Sequence changes in a minibinder against a TraR/DksA zinc finger protein

The target was a TraR/DksA C4-type zinc finger protein from Moraxellaceae, possibly a single domain of it: MDDLIDKANEQAQRHRDAVIAAARLKQQALIANDTTECEDCEKPIGEKRKQYMPSATRCIPCQNEFEAWERRR

The starting design was an 84-residue minibinder: PLFNVSGHSPGELAVLLQRARDIRDVARDGELSESDLRQNIVNIADVAGDPAGIRRVRAAESLEELIRLLEDLITALERALAAH

Predicted starting complex, target first:
């Protein structure tokens, strides 16, 4: 009886911890924008990418060039 | 170990691990730039409370290095979860 209650409490705690960690990941959200086309070349910015980088304003090739330029300046 | 994820509950580790694996899949599909990948790995390390891990990821100089760091992070999370 007590062993079953202990396992249920452990499961509830794991669930609460998971919810808290997921919330912390979401609260680290970048500043989102409505940009769907690259500001440099006008090619589309993928929807999958916007899920992981909501602030994206450049397609991947243009973003890579911008970042290379930033490293040299 | 390159990442210190010890001291976290199984619930936290499971969420971080699933996020890390999802990011790896998206990166392998070519859907993330180097800076996208860097920021997403930093976010995981930040929730894990690993400031040395954050600094290591921010110092990475290539997409290949970031992918290696992400694999190391996944391995660290898997080992921590298995240890309970």
């Amino acid at each position: 009886m007590d062993d079953l209650i202990d396992k249920a409490n452990e499961q509830a705690q794991r669930h609460r911890d998971a919810v808290i960690a997921a919330a912390r990941l979401k609260q680290q959200a970048l500043i989102a924008n409505d940009t769907t086309e690259c500001e440099d070349c006008e090619k589309p910015i993928g929807e999958k990418r916007k899920q992981y980088m909501p602030s994206a304003t450049r397609c991947i090739p243009c973003q890579n060039e911008f970042e290379a330029w930033e490293r040299r300046r | 170990p390159l990442f210190n994820v010890s001291g976290h509950s199984p619930g936290e580790l499971a969420v971080l691990l699933q996020r890390a694996r999802d990011i790896r899949d998206v990166a392998r599909d070519g859907e993330l730039s180097e800076s996208d990948l860097r920021q997403n790995i930093v976010n995981i390390a930040d929730v894990a409370g690993d400031p040395a891990g954050i600094r290591r990821v921010r110092a990475a100089e290539s997409l290949e290095e970031l992918i290696r760091l992400l694999e190391d992070l996944i391995t660290a999370l898997e080992r921590a979860l298995a240890a309970h």

All structures and binding outcomes here came from prediction, and none was measured. In the starting model, the binder's first helix ran from a small nonpolar patch on the target (Ala18, Ala21, Ala22 and Leu25) to target Tyr52 and Lys48. Its second helix ran back from the target's charged Arg49, Glu67 and Arg71 to target Gln28 and Arg24. Each mutant was made from the best design so far, called the parent sequence.

Relative to the parent sequence, Glu12Phe was predicted to favor complex formation. This first-helix position lay against target Ala21 both before and after, and an aromatic ring probably suited that nonpolar surface better than a carboxylate. Elsewhere, binder Ser33 gained a hydrogen bond to target Glu67, while binder Asp36 came near the same acid. The change was kept.

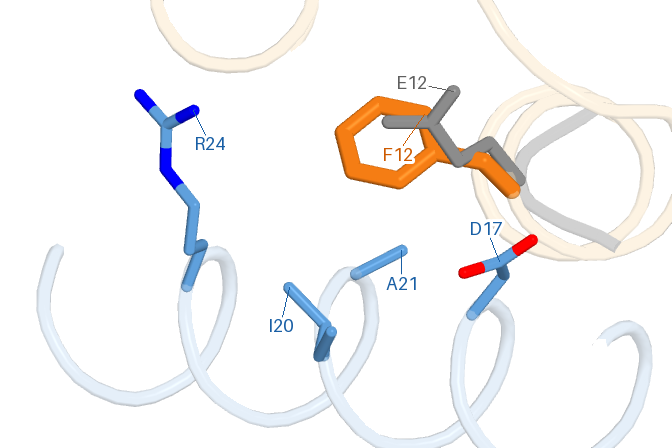
Glu12Phe beside target Asp17, Ile20, Ala21 and Arg24, with the old side chain gray, the new one orange and target residues blue. In every panel, a dashed line is a polar contact in that particular model; a bond that most other predictions lack is treated as absent in the text.

For Ile23Leu with Gly30Ile, predicted binding suffered. Binder residue 23, in the first helix, still rested on target Tyr52, and loop residue 30 still only grazed target Ile60. The contacts did not explain the loss, although a branched side chain may have strained a loop that glycine left flexible. Neither change was kept.

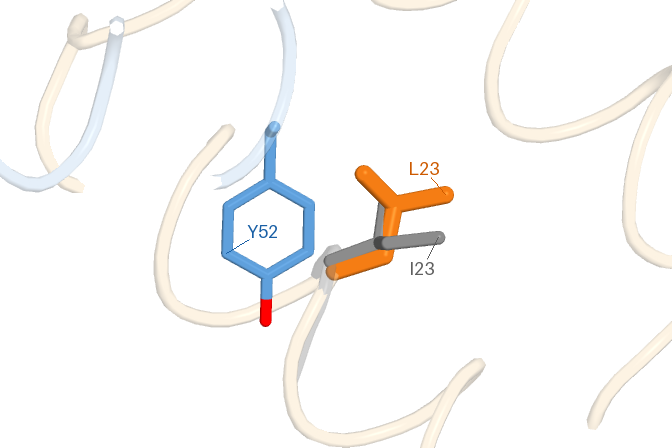
Ile23Leu beside target Tyr52.

The verdict on Asp22Gly with Asp36Glu was improved binding in the model. Glycine gave up most of the contact between binder position 22 and target Tyr52. In the second helix, Glu36 preserved the salt bridge to target Arg49 and the contact with target Met53, and remained near target Glu67. Binder Asp29 gained a salt bridge to target Lys48, and binder Glu31 met target Arg49 with a backbone hydrogen bond. The longer acid or the loss of the side chain at 22 may have let this region settle closer. Both changes were carried forward.

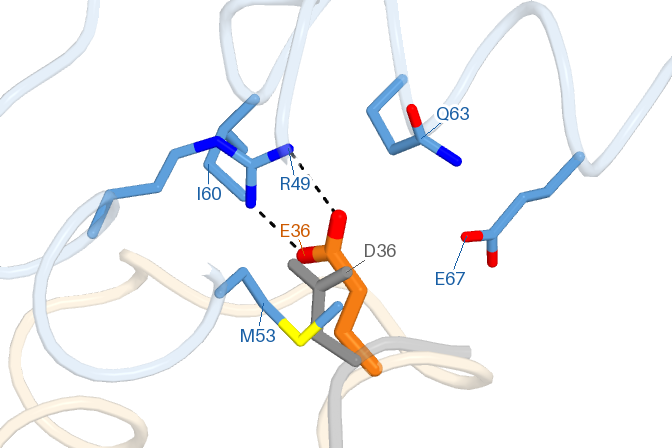
Asp36Glu among target Arg49, Met53, Ile60, Gln63 and Glu67.

Compared with the parent sequence, Arg19Leu with Asp46Leu was predicted to disfavor the complex. Binder Arg19 had reached from the first helix to target Leu25 and Tyr52, whereas leucine only brushed the tyrosine. In the second helix, Leu46 could not replace the aspartate's hydrogen bond to target Gln28. Binder Ser9 and Val15 also lost packing. Reach and polar pairing apparently mattered more here than added hydrophobicity, and the mutant was dropped.

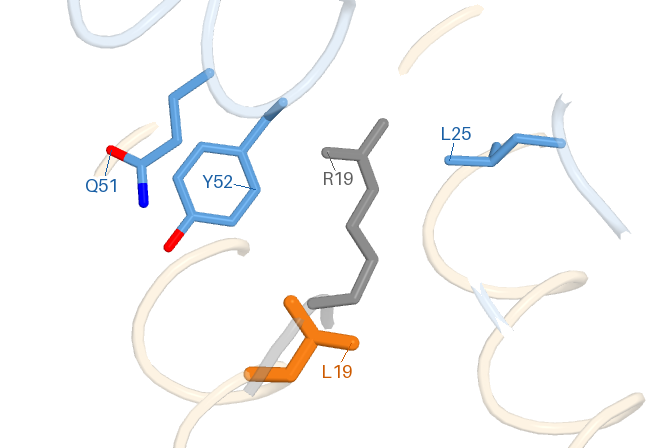
Arg19Leu near target Leu25, Gln51 and Tyr52.

With Glu36Ser and Gln39Phe, both in the second helix, modelled binding suffered greatly. Binder Glu36 had paired with target Arg49, while binder Gln39 had made no lasting contact. The mutant could not be placed reliably on the target, so its contacts were unknown. Loss of the salt bridge was a plausible cause, though the phenylalanine could have contributed. The parent sequence stood.

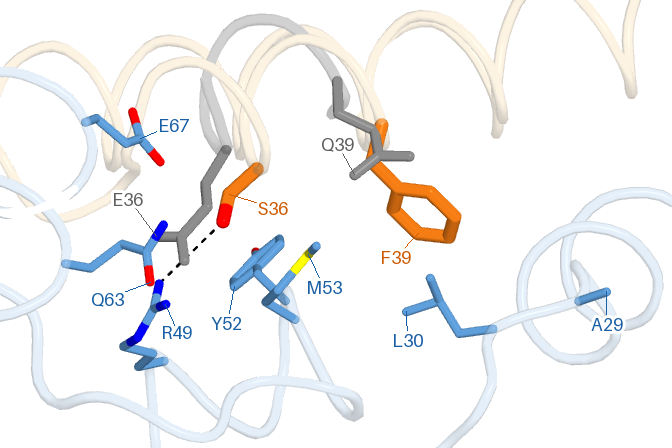
Glu36Ser and Gln39Phe with target residues including Arg49, Tyr52, Met53 and Glu67.

The computed verdict on Ile23Val with Val26Asn was improved binding. Both first-helix positions stayed against target Tyr52, and Asn26 added a hydrogen bond to the backbone of target Lys48, which a valine side chain cannot make. Binder Glu31 and Leu32 gained contact with target Lys48 and Tyr52, respectively. The amide offered a likely explanation, but the smaller residue at 23 may also have eased the fit. Both changes entered the parent sequence.

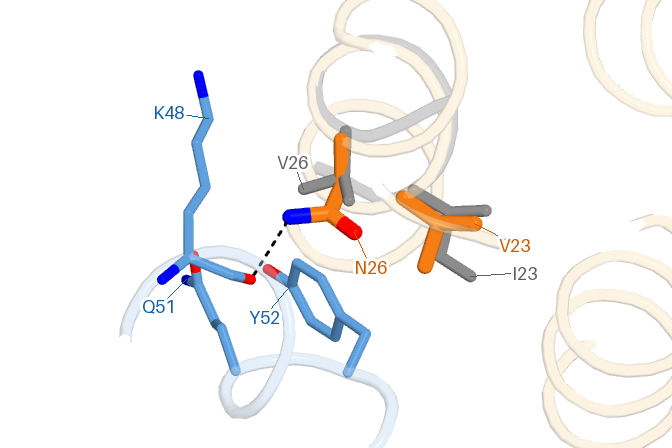
Val26Asn and Ile23Val beside target Lys48, Gln51 and Tyr52.

Relative to that parent sequence, Val47Met was predicted to strongly disfavor complex formation. This second-helix valine had sat against target Arg24 and Leu25. Methionine touched those residues and also target Ala21 and Gln28, but binder Leu16 lost its contact with target Leu25. The longer side chain seemed to crowd the site, showing that touching more of the target need not mean a better fit. Valine was retained.

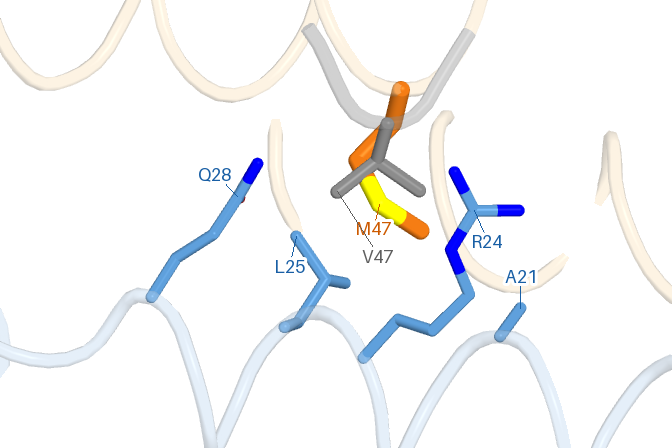
Val47Met among target Ala21, Arg24, Leu25 and Gln28.

As for Asn40Phe with Val47Ser, predicted binding fell sharply. Phe40, in the binder's second helix, lay on target Tyr52 and Met53 but forfeited the hydrogen bond to the tyrosine's backbone. Binder Ser47 made a backbone hydrogen bond to target Arg24 in place of valine's nonpolar contacts. Binder Asn26 lost its hydrogen bond too, and binder Arg19 left target Tyr52. New packing around the binder's loop apparently did not compensate, and both changes were discarded.

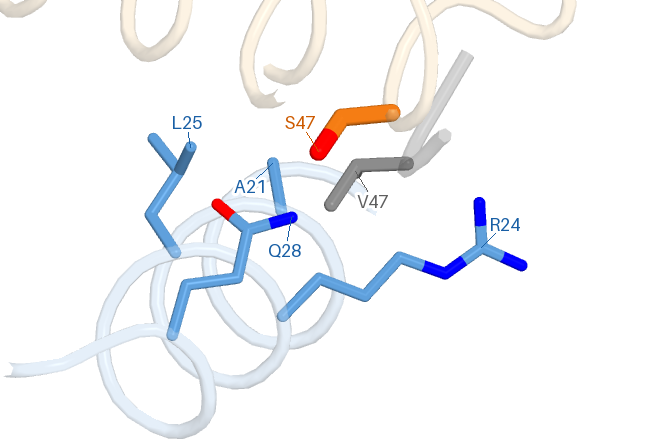
Val47Ser among target Ala21, Arg24, Leu25 and Gln28.

The prediction for Gly22Ile with Asn26Ile was reduced binding. Both isoleucines leaned on target Tyr52, but the hydrogen bonds from binder positions 26 and 40 to the target backbone disappeared. Covering the ring with nonpolar groups seemed a poor trade for those bonds, despite some added contacts elsewhere. The parent sequence was retained.

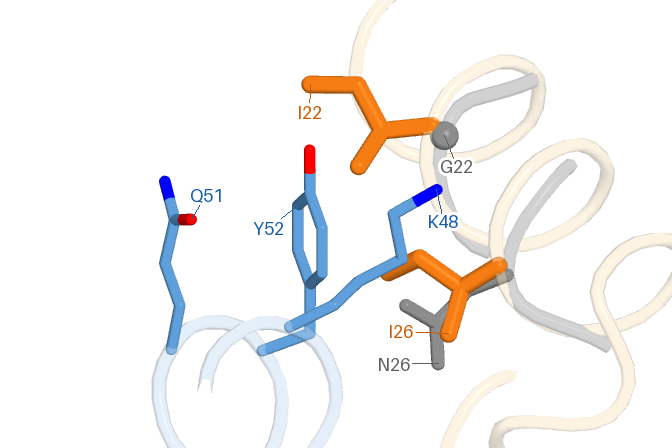
Asn26Ile and Gly22Ile beside target Lys48, Gln51 and Tyr52.

Against the parent sequence, Ser9Ala with Leu16Val left predicted complex formation about the same. Binder loop residue 9 stayed against target Asp17 without its hydrogen bond, and the shorter Val16 in the first helix only skimmed target Ala21 and Leu25, the latter having been leucine's partner. Neither original interaction appeared essential, but the changes were not adopted.

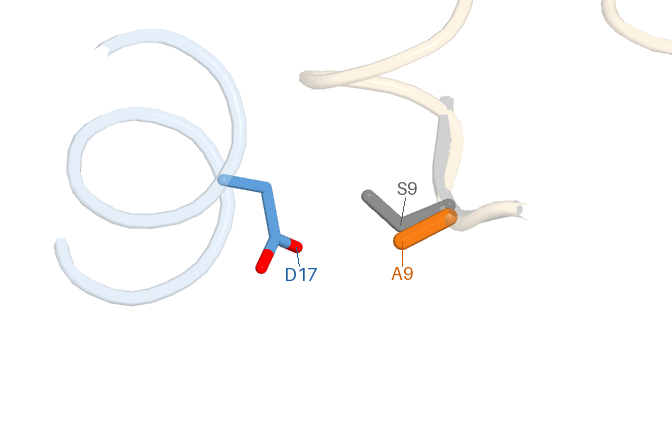
Ser9Ala beside target Asp17.

In the case of Asp46Thr with Val47Leu, computed binding suffered. Binder Thr46 lost the hydrogen bond to target Gln28 and found no steady partner. Binder Leu47 kept valine's contacts and extended to that glutamine, which also gained a hydrogen bond from the backbone of binder Asn43. Extra bulk at 47 may again have hurt, although it could not be separated from the loss of the aspartate. The mutant was set aside.

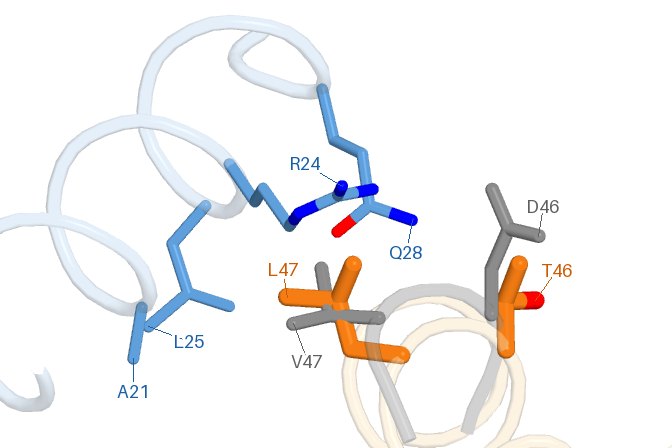
Val47Leu and Asp46Thr near target Ala21, Arg24, Leu25 and Gln28.

The verdict on Val15Thr with Glu36Tyr was greatly reduced binding in the prediction. No dependable arrangement of the complex emerged. Threonine put a hydroxyl where binder Val15 had covered target Ala18, Ala21 and Ala22, and tyrosine removed the charge that had paired with target Arg49. Either could have been responsible, though the result resembled the earlier loss of the acid at 36. Neither change was kept.

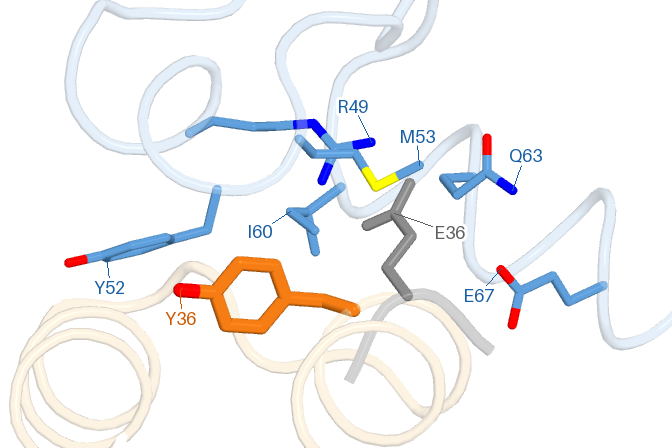
Glu36Tyr, laid onto the parent sequence's pose, with target residues including Arg49, Met53, Gln63 and Glu67.

Relative to the parent sequence, Glu34His with Ser35Asn was expected to disfavor the complex by a wide margin. At the start of the binder's second helix, His34 lost the salt bridge to target Arg71 and made only glancing contact. Asn35 retained serine's hydrogen bonds to target Glu67 and added packing, so suspicion fell on the missing charge pair. The parent sequence stayed as it was.

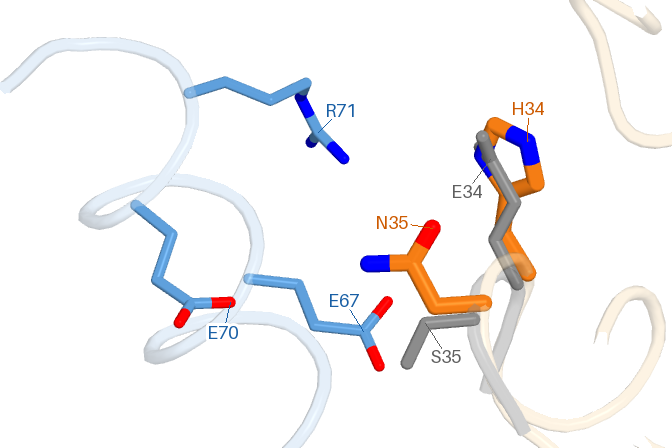
Ser35Asn and Glu34His near target Glu67, Glu70 and Arg71.

With Ser35Asn and Asn43Pro, predicted binding improved. Binder Asn35 lay against target Glu67, keeping the backbone hydrogen bond but not the side-chain one. Pro43, in the second helix, stayed against target Gln28 without asparagine's bond to its backbone. Binder Leu32 gained contact with target Met53, and binder Asp46 with target Gln28. Proline often disturbs a helix, but here it may have adjusted the fit usefully. Both changes were kept, and the tolerance of Asn35 further implicated Glu34His in the preceding loss.

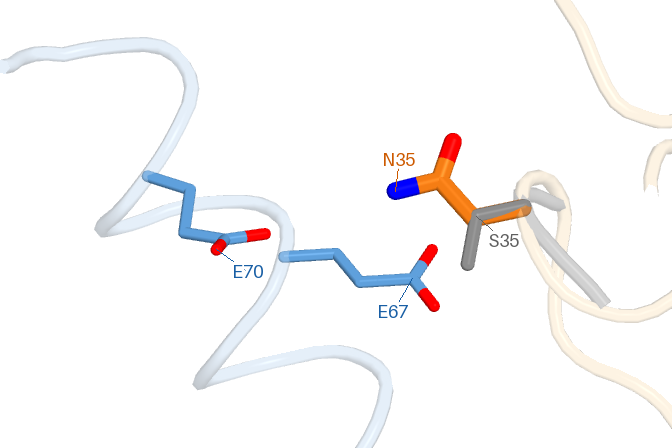
Ser35Asn beside target Glu67 and Glu70.

The modelled result of Gly11Met with Glu31Pro was much weaker binding. In the first helix, Met11 reached target Arg14 and Ala18, which glycine had scarcely met. Pro31 preserved the loop's contacts with target Lys48 and Arg49, yet binder Asn26 and Asp29 lost their hydrogen bond and salt bridge to that lysine. A stiffer loop or the added bulk at 11 might have shifted the helix. The mutant was not carried forward.

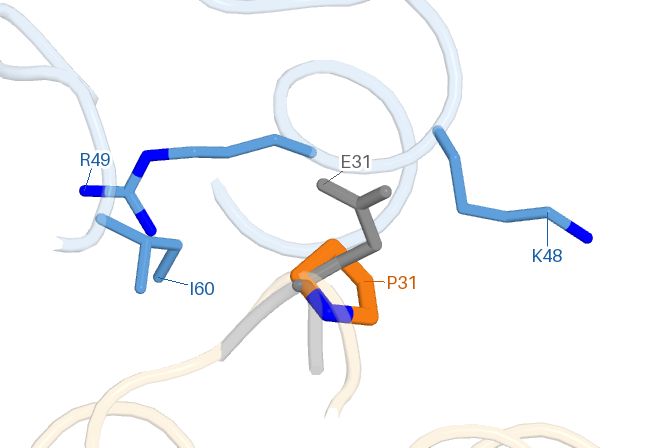
Glu31Pro near target Lys48, Arg49 and Ile60.

Compared with the parent sequence, Asn35Asp with Asn40Ala was predicted to strongly disfavor complex formation. Binder Asp35 gained a salt bridge to target Arg71 but sat close to the like charges of target Glu67 and Glu70. Binder Ala40 lost the bond to the backbone of target Tyr52, and binder Phe12, Arg19 and Asn26 also lost interactions. Repulsion and the missing backbone anchor may both have contributed, and neither change was kept.

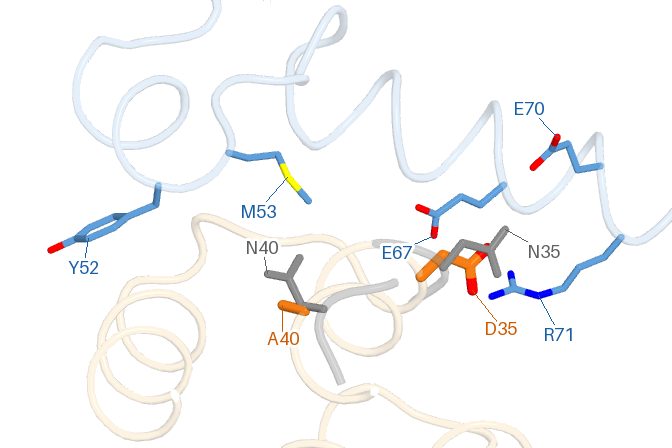
Asn35Asp and Asn40Ala with target Tyr52, Met53, Glu67, Glu70 and Arg71.

The best design carried Glu12Phe, Asp22Gly, Ile23Val, Val26Asn, Ser35Asn, Asp36Glu and Asn43Pro. It was predicted to bind far better than the start, with a confidently modelled interface. Its sequence was: PLFNVSGHSPGFLAVLLQRARGVRDNARDGELSENELRQNIVPIADVAGDPAGIRRVRAAESLEELIRLLEDLITALERALAAH

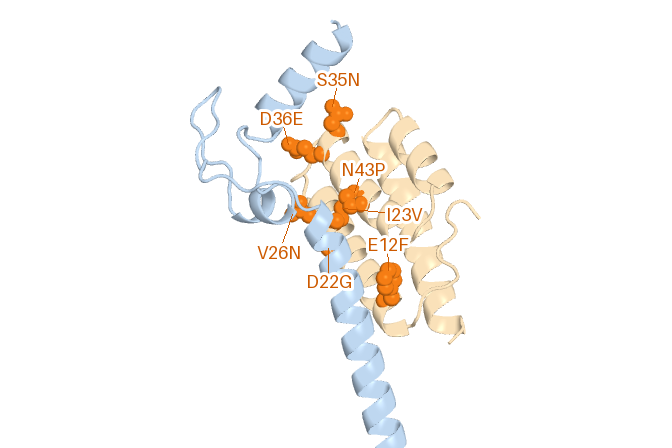
The whole final complex, with the target pale blue, the binder pale orange and side chains that differ from the start as orange spheres.

Overall, the predictions favored nonpolar cover for the target helix around Ala21 and Leu25, supplied by binder Phe12, Val15 and a compact Val47. Around target Lys48 and Tyr52, they favored asparagines at binder positions 26 and 40 that bonded to the target backbone, supported by the binder's long Arg19 and acidic Asp29. They also favored acids at binder positions 34, 36 and 46, facing target Arg71, Arg49 and Gln28, respectively, and a neutral polar residue at binder position 35.

The changes to avoid, by these predictions, were extra bulk at binder position 47, loss of the acids at 34 or 36, a negative charge at 35, and nonpolar replacements for the backbone-bonding asparagines. Only Glu12Phe and Val47Met were tested alone, so the other preferences remained inferences from paired changes.